Designing a minibinder against a bacterial OsmC-like protein

An exposed β-strand poses a particular chemical problem: its backbone amides and carbonyls need hydrogen-bond partners, while its side chains can present oily and charged groups in alternation. The site on this bacterial OsmC-like protein combined such a strand with a neighbouring loop and helices. The partner was an 89-residue minibinder. All structures and outcomes here were computed, and no affinity was measured.

Target sequence: MSMSKSNIRRYEAKAQTTNTFGRVLCSCRNHHFIVDGPVQNGCPGEEVTPGEYFLAGIAACGVELLQVLAHQEETHLKSVNVDIAGEMDRSSPIHPEFTLFNSIRLKFRLEGVSIDRGQQLVESFKGR

Starting binder sequence: GIVEIVIDIKVEYKERPNGEEVLIFNVTPYRILPDGESEEPIPQESIIGANVSVAKRQALFSPLVEDAEVEVEEEDDYTLIIVLIIRRR

Folding the sequences together gives this model.
């Protein structure tokens, strides 16, 4: 009779060191990719950084959800682009202990929909 | 047609008198008009859900944060305030 716990969806990722300081081997299921710490931490900073993967994850979710919502509502959507940018002001951090962006800007660009319908999709995509 | 919508999020930290640590997200949504240069504010109440998700993801990105409880406050028709009460690990 443990009904409430059956609604849990589990997502996993693994990260491990490599032979290069600050270069991390990550994996999700059967996919592997390299993540570099940033140069300001003494890391290589050549591959995508953790902060960039974080921003990319938000943007990718935005694109996917808009497509899913449009499909569910039978709205034709020719294309979706989401640009995301985050700013960290190291001279004026949000908090000395928390690593946080001072600001985040998202820009959605939808093609193939009316202005009203496009706004409705963006406005409701988390409510579904 | 092309529809362009921008969401600007500014982040602040504050400790309440009762000791709660909060992150405050000031959210300003607007549409870029077809001329590509003019901007039109969008009523913020329609973007509450999406911005709560972004705010929680930002807070939980920090390894020191275990959980974040959401409060939503509206400053006016065009500015959404999201307050996250954070709990440390």
């Amino acid at each position: 009779m443990s009904m409430s716990k059956s609604n849990i969806r589990r997502y996993e990722a693994k990260a491990q060191t490599t032979n290069t300081f600050g270069r991390v081997l990550c994996s999700c299921r059967n996919h592997h990719f390299i993540v570099d710490g940033p140069v300001q931490n003494g890391c290589p900073g050549e591959e995508v950084t953790p902060g960039e993967y974080f921003l990319a994850g938000i943007a990718a979710c935005g694109v996917e959800l808009l497509q899913v919502l449009a499909h569910q509502e039978e709205t034709h959507l020719k294309s979706v682009n989401v640009d995301i940018a985050g700013e960290m002001d190291r001279s004026s951090p949000i908090h000395p202990e928390f690593t946080l962006f001072n600001s985040i800007r998202l820009k959605f660009r939808l093609e193939g929909v009316s202005i009203d319908r496009g706004q409705q999709l963006v406005e409701s995509f988390k409510g579904r | 047609g092309i529809v362009e919508i921008v969401i600007d999020i500014k982040v602040e930290y504050k400790e309440r008198p009762n000791g709660e640590e909060v992150l405050i997200f000031n959210v300003t949504p607007y549409r870029i008009l077809p001329d590509g240069e003019s901007e039109e504010p969008i009523p913020q109440e329609s973007i509450i859900g999406a911005n709560v998700s972004v705010a929680k993801r930002q807070a939980l990105f920090s390894p020191l944060v275990e959980d974040a409880e959401v409060e939503v406050e509206e400053e006016d028709d065009y500015t959404l305030i999201i307050v996250l009460i954070i709990r440390r690990r």

In the starting model, the binder's first strand paired with the target's backbone from Asn102 to Gly112. Its helix lay against target Phe54, Phe101, Glu123 and Phe125, and several other binder residues gathered around target Phe98. In each round, a script mutated the baseline, meaning the best binder so far. All mutations refer to the binder.

1. p.Ser62Met + p.Arg88Asn decreased predicted affinity. In a binder loop, Ser62 had only grazed target Phe98, whereas the longer methionine reached both Phe98 and Leu100. On the binder's fifth strand, however, Arg88 had formed a salt bridge with target Glu97 and rested against Phe98, and the short, neutral asparagine held neither. That loss, with some loosening along the binder helix, may have outweighed the new hydrophobic contact.

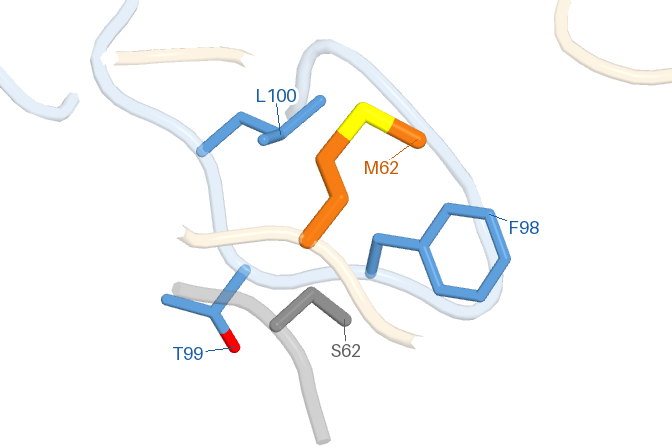
The p.Ser62Met site by target Phe98 and Leu100, with the old side chain gray, the new one orange and target residues blue. Each close-up shows one of several predicted models, with close polar atoms joined by dashes; the text follows the consensus of the predictions, so the two can differ.

2. With p.Glu21Lys + p.Leu23Asn, predicted affinity decreased sharply. Both positions lay on the binder's second strand, Glu21 at the fringe of target His95 and Phe98, and Leu23 against target Leu100. The variant could not be placed reliably, so its contacts were unknown. Reversing a charge and putting a polar amide beside a leucine were both plausible causes.

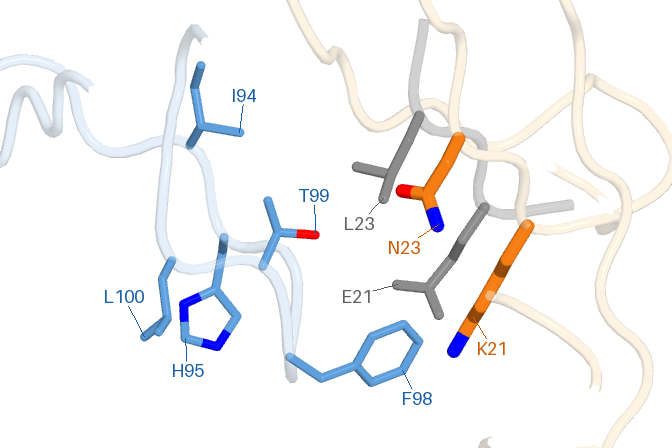
The p.Glu21Lys and p.Leu23Asn sites near target His95, Phe98 and Leu100.

3. p.Glu21Leu + p.Arg88Phe also brought a large decrease in predicted affinity. No trustworthy binding arrangement emerged. Phenylalanine might seem a natural neighbour for target Phe98, but it could not reproduce arginine's ion pair with target Glu97. Binder Glu21 was replaced again too, so either lost charge could have mattered.

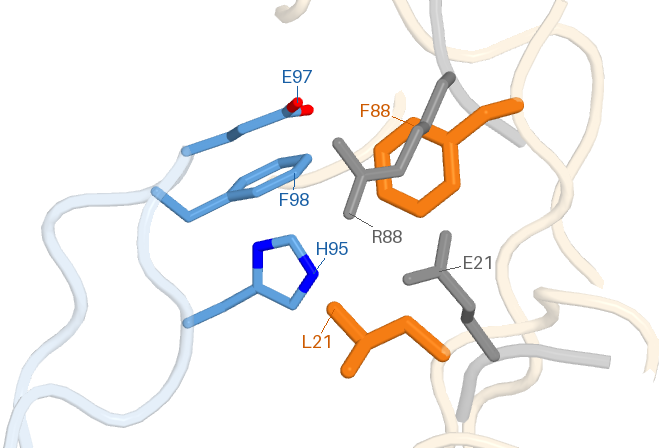
The p.Glu21Leu and p.Arg88Phe sites with target His95, Glu97 and Phe98.

4. p.Ala50Pro + p.Gln58His left predicted affinity essentially unchanged. In the binder helix, proline met target Phe125 as alanine had. Histidine kept glutamine's hydrogen bond to the backbone of target Phe101 and its contacts with Leu100 and Phe101, and also reached Phe54 and Ile104. Its ring apparently served the same polar role, but the wider contact brought no net gain.

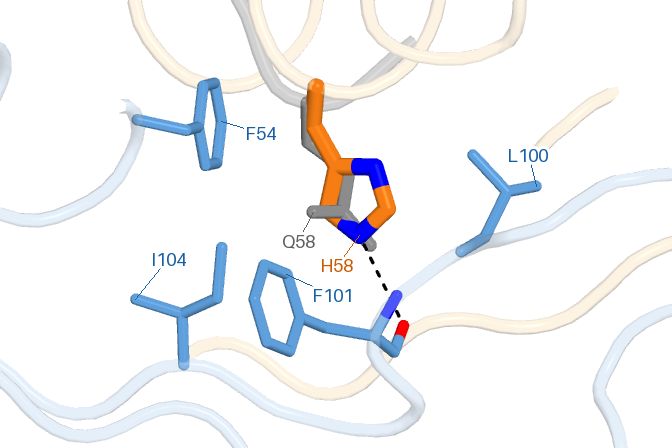
The p.Gln58His site among target Phe54, Leu100, Phe101 and Ile104.

5. Predicted affinity held steady with p.Ile9Leu + p.Ala50Glu. On the binder's first strand, leucine preserved both backbone pairing and side-chain contact with target Ile104, as suited an isomer of isoleucine. Glutamate at binder position 50 still lay against target Phe125. A salt bridge appeared between binder Glu45 and target Lys126, without an overall benefit.

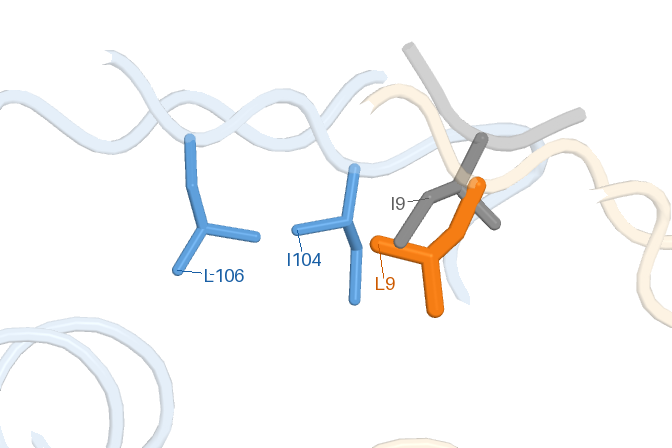
The p.Ile9Leu site beside target Ile104 and Leu106.

6. p.Ile7Thr + p.Tyr13Leu produced a decrease in predicted affinity. Within the binder's first strand, Thr7 kept the backbone hydrogen bond to target Leu106 but lost isoleucine's contact with Phe108. Leu13 still met target Ile94 and His95, as tyrosine had. The smaller, more polar residue at position 7 was therefore the likelier cause, although it was not tested alone.

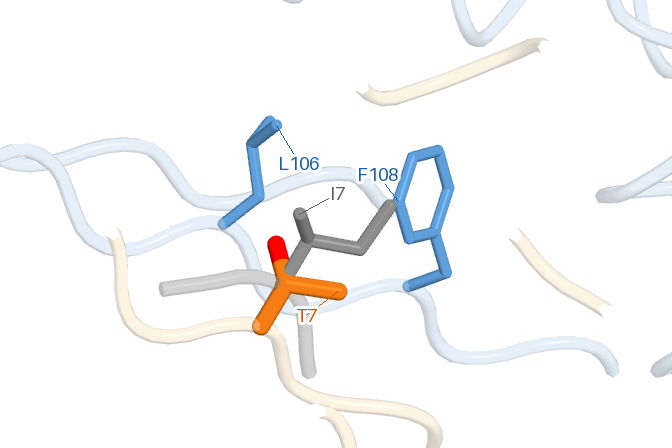
The p.Ile7Thr site facing target Leu106 and Phe108.

7. After p.Glu21Tyr + p.Gln58Asp, predicted affinity decreased steeply. The variant had no dependable modelled position. Unlike glutamine or histidine, aspartate would ordinarily lack a side-chain donor for the backbone of target Phe101, and it would bring a charge into hydrophobic surroundings. Yet every replacement of binder Glu21 had now accompanied a large decrease, which its marginal target contacts did not explain.

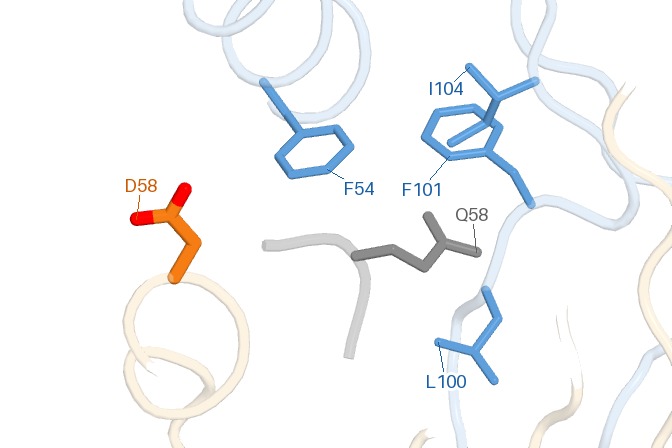
The p.Gln58Asp variant laid onto the baseline's pose, with target Phe54, Leu100, Phe101 and Ile104.

8. p.Asp8Phe + p.Arg88Ser decreased predicted affinity. On the binder's first strand, phenylalanine lay across target Ser103 and Arg105 but gave up aspartate's salt bridge to Arg105. Ser88 made no lasting contact where arginine had engaged target Glu97 and Phe98. Nonpolar contact seemed poor compensation for the lost ion pairs.

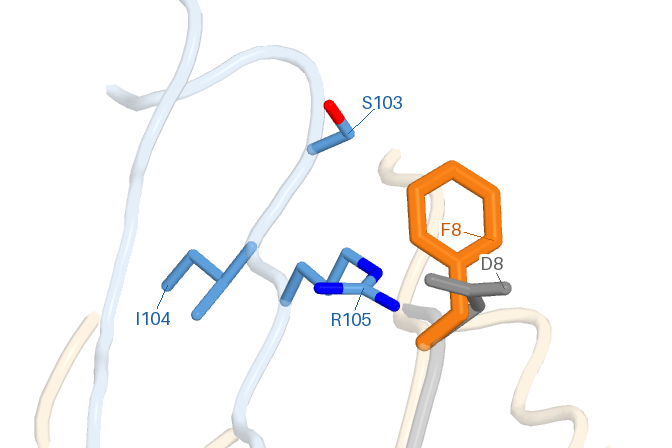
The p.Asp8Phe site next to target Ser103 and Arg105.

9. A large decrease in predicted affinity followed p.Ile5Glu + p.Tyr30Glu. Binder Ile5 had paired with the backbone of target Phe108 and nestled against Gln119 and Val122, while Tyr30, on the second strand, had just brushed target Arg105. The variant's placement was too uncertain to interpret. Burying a carboxylate between the target's strand and helix would be costly, making position 5 the stronger suspect.

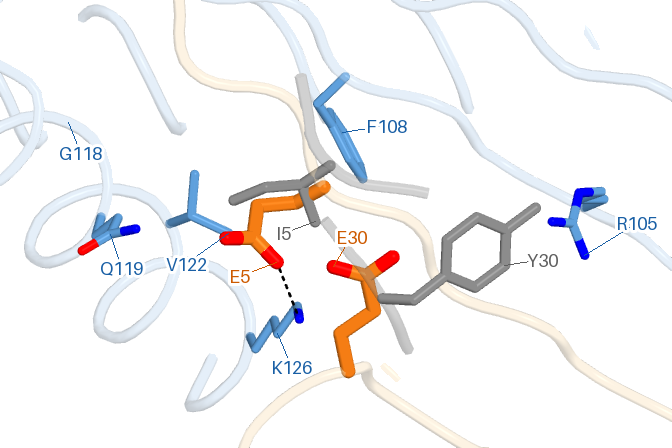
The p.Ile5Glu and p.Tyr30Glu sites with target Arg105, Phe108, Gln119 and Val122.

10. p.Ile7Met + p.Glu12Val made no appreciable difference to predicted affinity. Methionine retained the backbone pairing and touched both Leu106 and Phe108 of the target. Set beside the threonine of round 6, this suggested that position 7 needed hydrophobic reach more than an exact shape. Further along the strand, binder Val12 only skimmed target Ile94, like the glutamate before it.

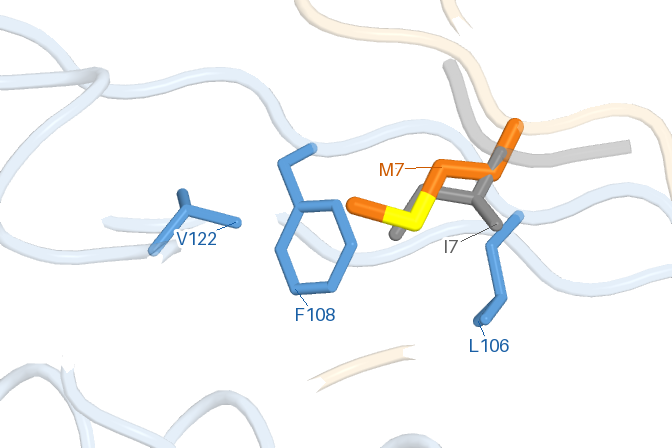
The p.Ile7Met site among target Leu106, Phe108 and Val122.

11. With p.Asp8Glu + p.Val11Ala, predicted affinity stayed about level. The longer acid preserved the salt bridge to target Arg105. Near the end of the binder's first strand, alanine lost valine's side-chain contact with target Asn102 but kept the backbone bond to it and still touched Ile94. Bulk at position 11 thus appeared dispensable.

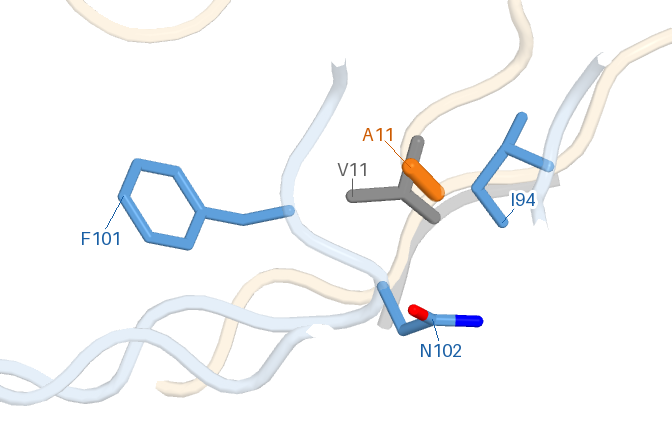
The p.Val11Ala site near target Ile94, Phe101 and Asn102.

12. p.Gly1Ala + p.Lys10Arg scarcely altered predicted affinity. The binder's first residue still bonded to target Gly112 through its backbone, which required no particular side chain. In the strand, Arg10 remained as peripheral to target Asn102 and Ser103 as lysine had been.

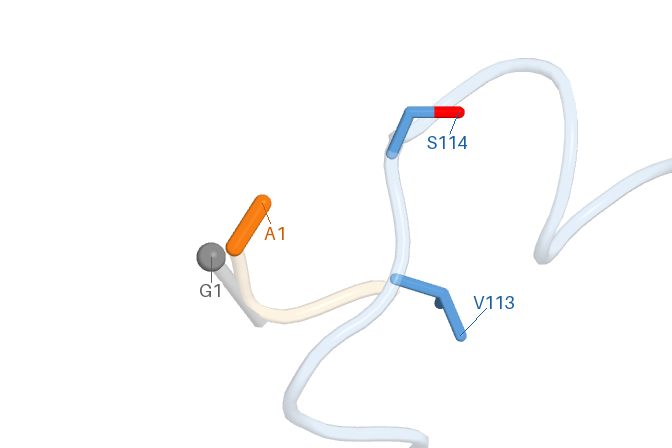
The p.Gly1Ala site beside target Val113 and Ser114.

13. Predicted affinity was likewise little changed by p.Ile9His + p.Leu23Phe. Histidine kept isoleucine's contacts with target Ile104 and added a side-chain hydrogen bond to its backbone, perhaps offsetting the cost of a more polar group. Phe23 maintained contact with target Leu100 and extended to Phe98. Unlike the asparagine of round 2, it kept this binder position hydrophobic.

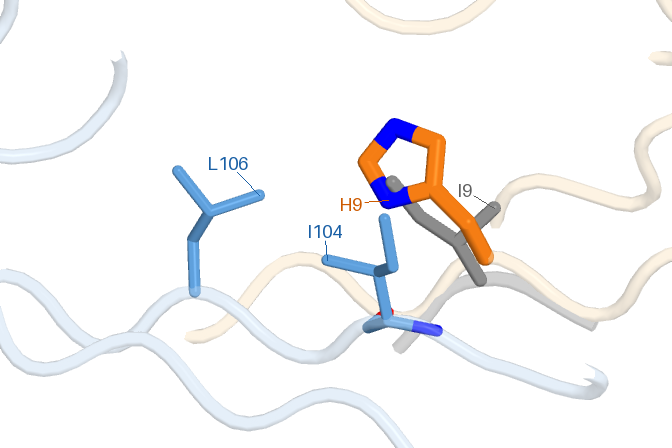
The p.Ile9His site with target Ile104 and Leu106.

14. p.Glu4Asp + p.Phe61Ile was roughly neutral for predicted affinity. On the binder's first strand, Glu4 had lain along target Lys107 and Arg109, forming a salt bridge with the lysine; the shorter aspartate paired with the arginine instead. In the helix, Ile61 took over phenylalanine's contact with target Phe54. Conserving charge and hydrophobicity apparently sufficed, even though binder Gln58 lost its hydrogen bond to target Phe101.

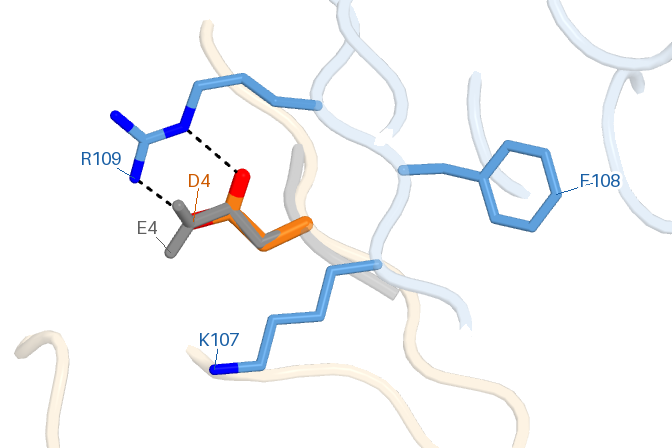
The p.Glu4Asp site facing target Lys107 and Arg109.

15. p.Ser46Ala + p.Asn51Ala increased predicted affinity, and the variant became the baseline. Ser46 had rested against target Glu123, whereas Ala46 formed a backbone hydrogen bond with it. Position 51 had no persistent target contact before or after. Alanine favors helices more than serine or asparagine does, so both mutations may have steadied the binder helix. Elsewhere, binder Val54 reached target Ile104, Tyr30 bonded to target Arg105, and Glu4 added a salt bridge to target Arg109.

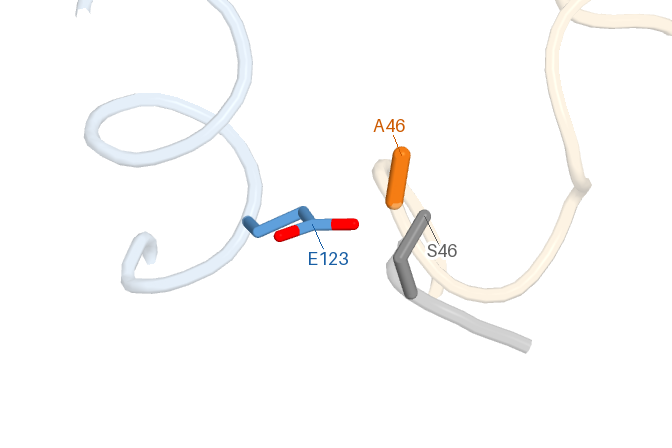
The p.Ser46Ala site beside target Glu123.

16. On that baseline, p.Val11Thr + p.Glu75Thr increased predicted affinity, and both mutations were carried forward. Threonine resembles valine in shape but carries a hydroxyl. Binder Thr11 kept the contact with target Ile94 and the backbone pairing with Asn102, and added a hydrogen bond to the backbone of Phe101, which neither valine nor alanine could offer. That bond was a plausible source of the gain. Position 75, on the binder's fourth strand, never settled against the target, but an indirect contribution could not be excluded.

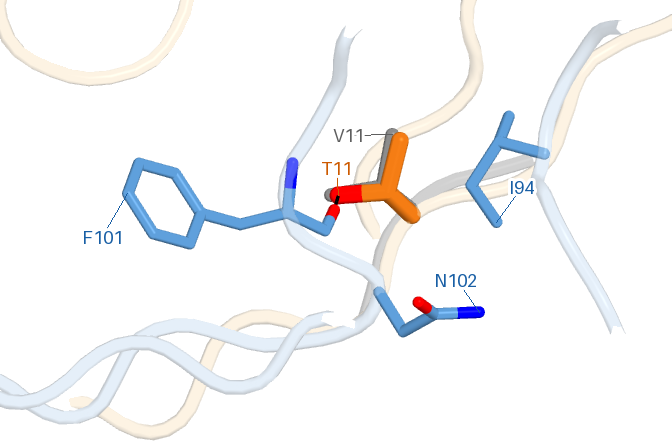
The p.Val11Thr site with target Ile94, Phe101 and Asn102.

17. p.Glu4Gln + p.Arg57Ala decreased predicted affinity relative to the round 16 baseline. Binder Glu4 had formed salt bridges with target Lys107 and Arg109, while neutral glutamine merely leaned on Arg109. In the binder helix, Arg57 had reached target Phe54 and Ile58, but alanine met only Phe54. The tolerance of aspartate in round 14 pointed to charge at position 4, though the shortened residue 57 may also have contributed.

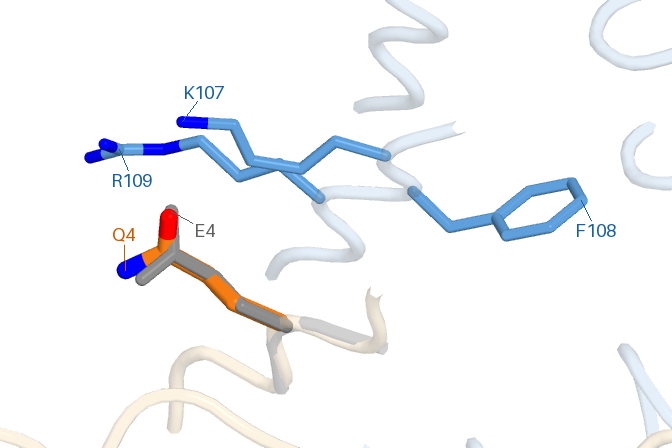
The p.Glu4Gln site next to target Lys107 and Arg109.

The best design was that of round 16, carrying p.Val11Thr + p.Ser46Ala + p.Asn51Ala + p.Glu75Thr. Its predicted affinity was far above that of the starting binder, and its interface was modelled with confidence.

Final binder sequence: GIVEIVIDIKTEYKERPNGEEVLIFNVTPYRILPDGESEEPIPQEAIIGAAVSVAKRQALFSPLVEDAEVEVEETDDYTLIIVLIIRRR

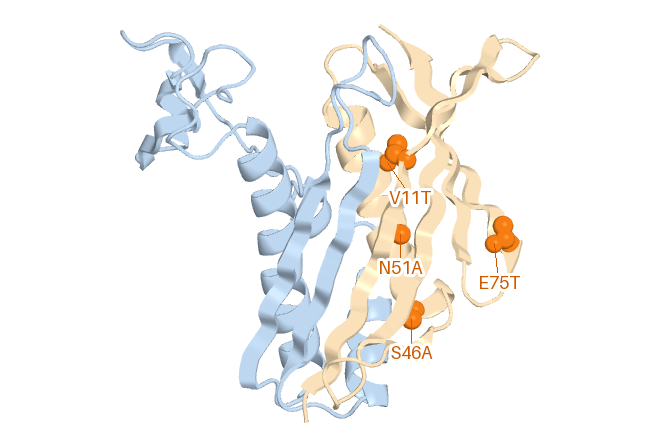
The final complex, with the target pale blue, the binder pale orange and side chains that differ from the start as orange spheres.

Because mutations came in pairs, the lessons for single positions remained inferences. The predictions favored a binder strand paired along the target's backbone, with side chains matched to each face. Hydrophobic residues suited binder positions 5 and 7, toward target Leu106, Phe108 and Val122, and acids suited positions 4 and 8, opposite target Lys107, Arg109 and Arg105. Position 9 was more permissive, and threonine at 11 offered a hydrogen bond to target Phe101.

Beyond that strand, the predictions favored alanines at binder positions 46 and 51, glutamine or histidine at 58, a hydrophobic residue at 23 beside target Leu100, and Arg88 against target Glu97 and Phe98. Binder Glu21 seemed worth keeping, for reasons the contacts left unclear. The changes to avoid were acids at positions 5 or 58, small polar residues at 7 or 23, and removal of the charges at 4, 8 or 88.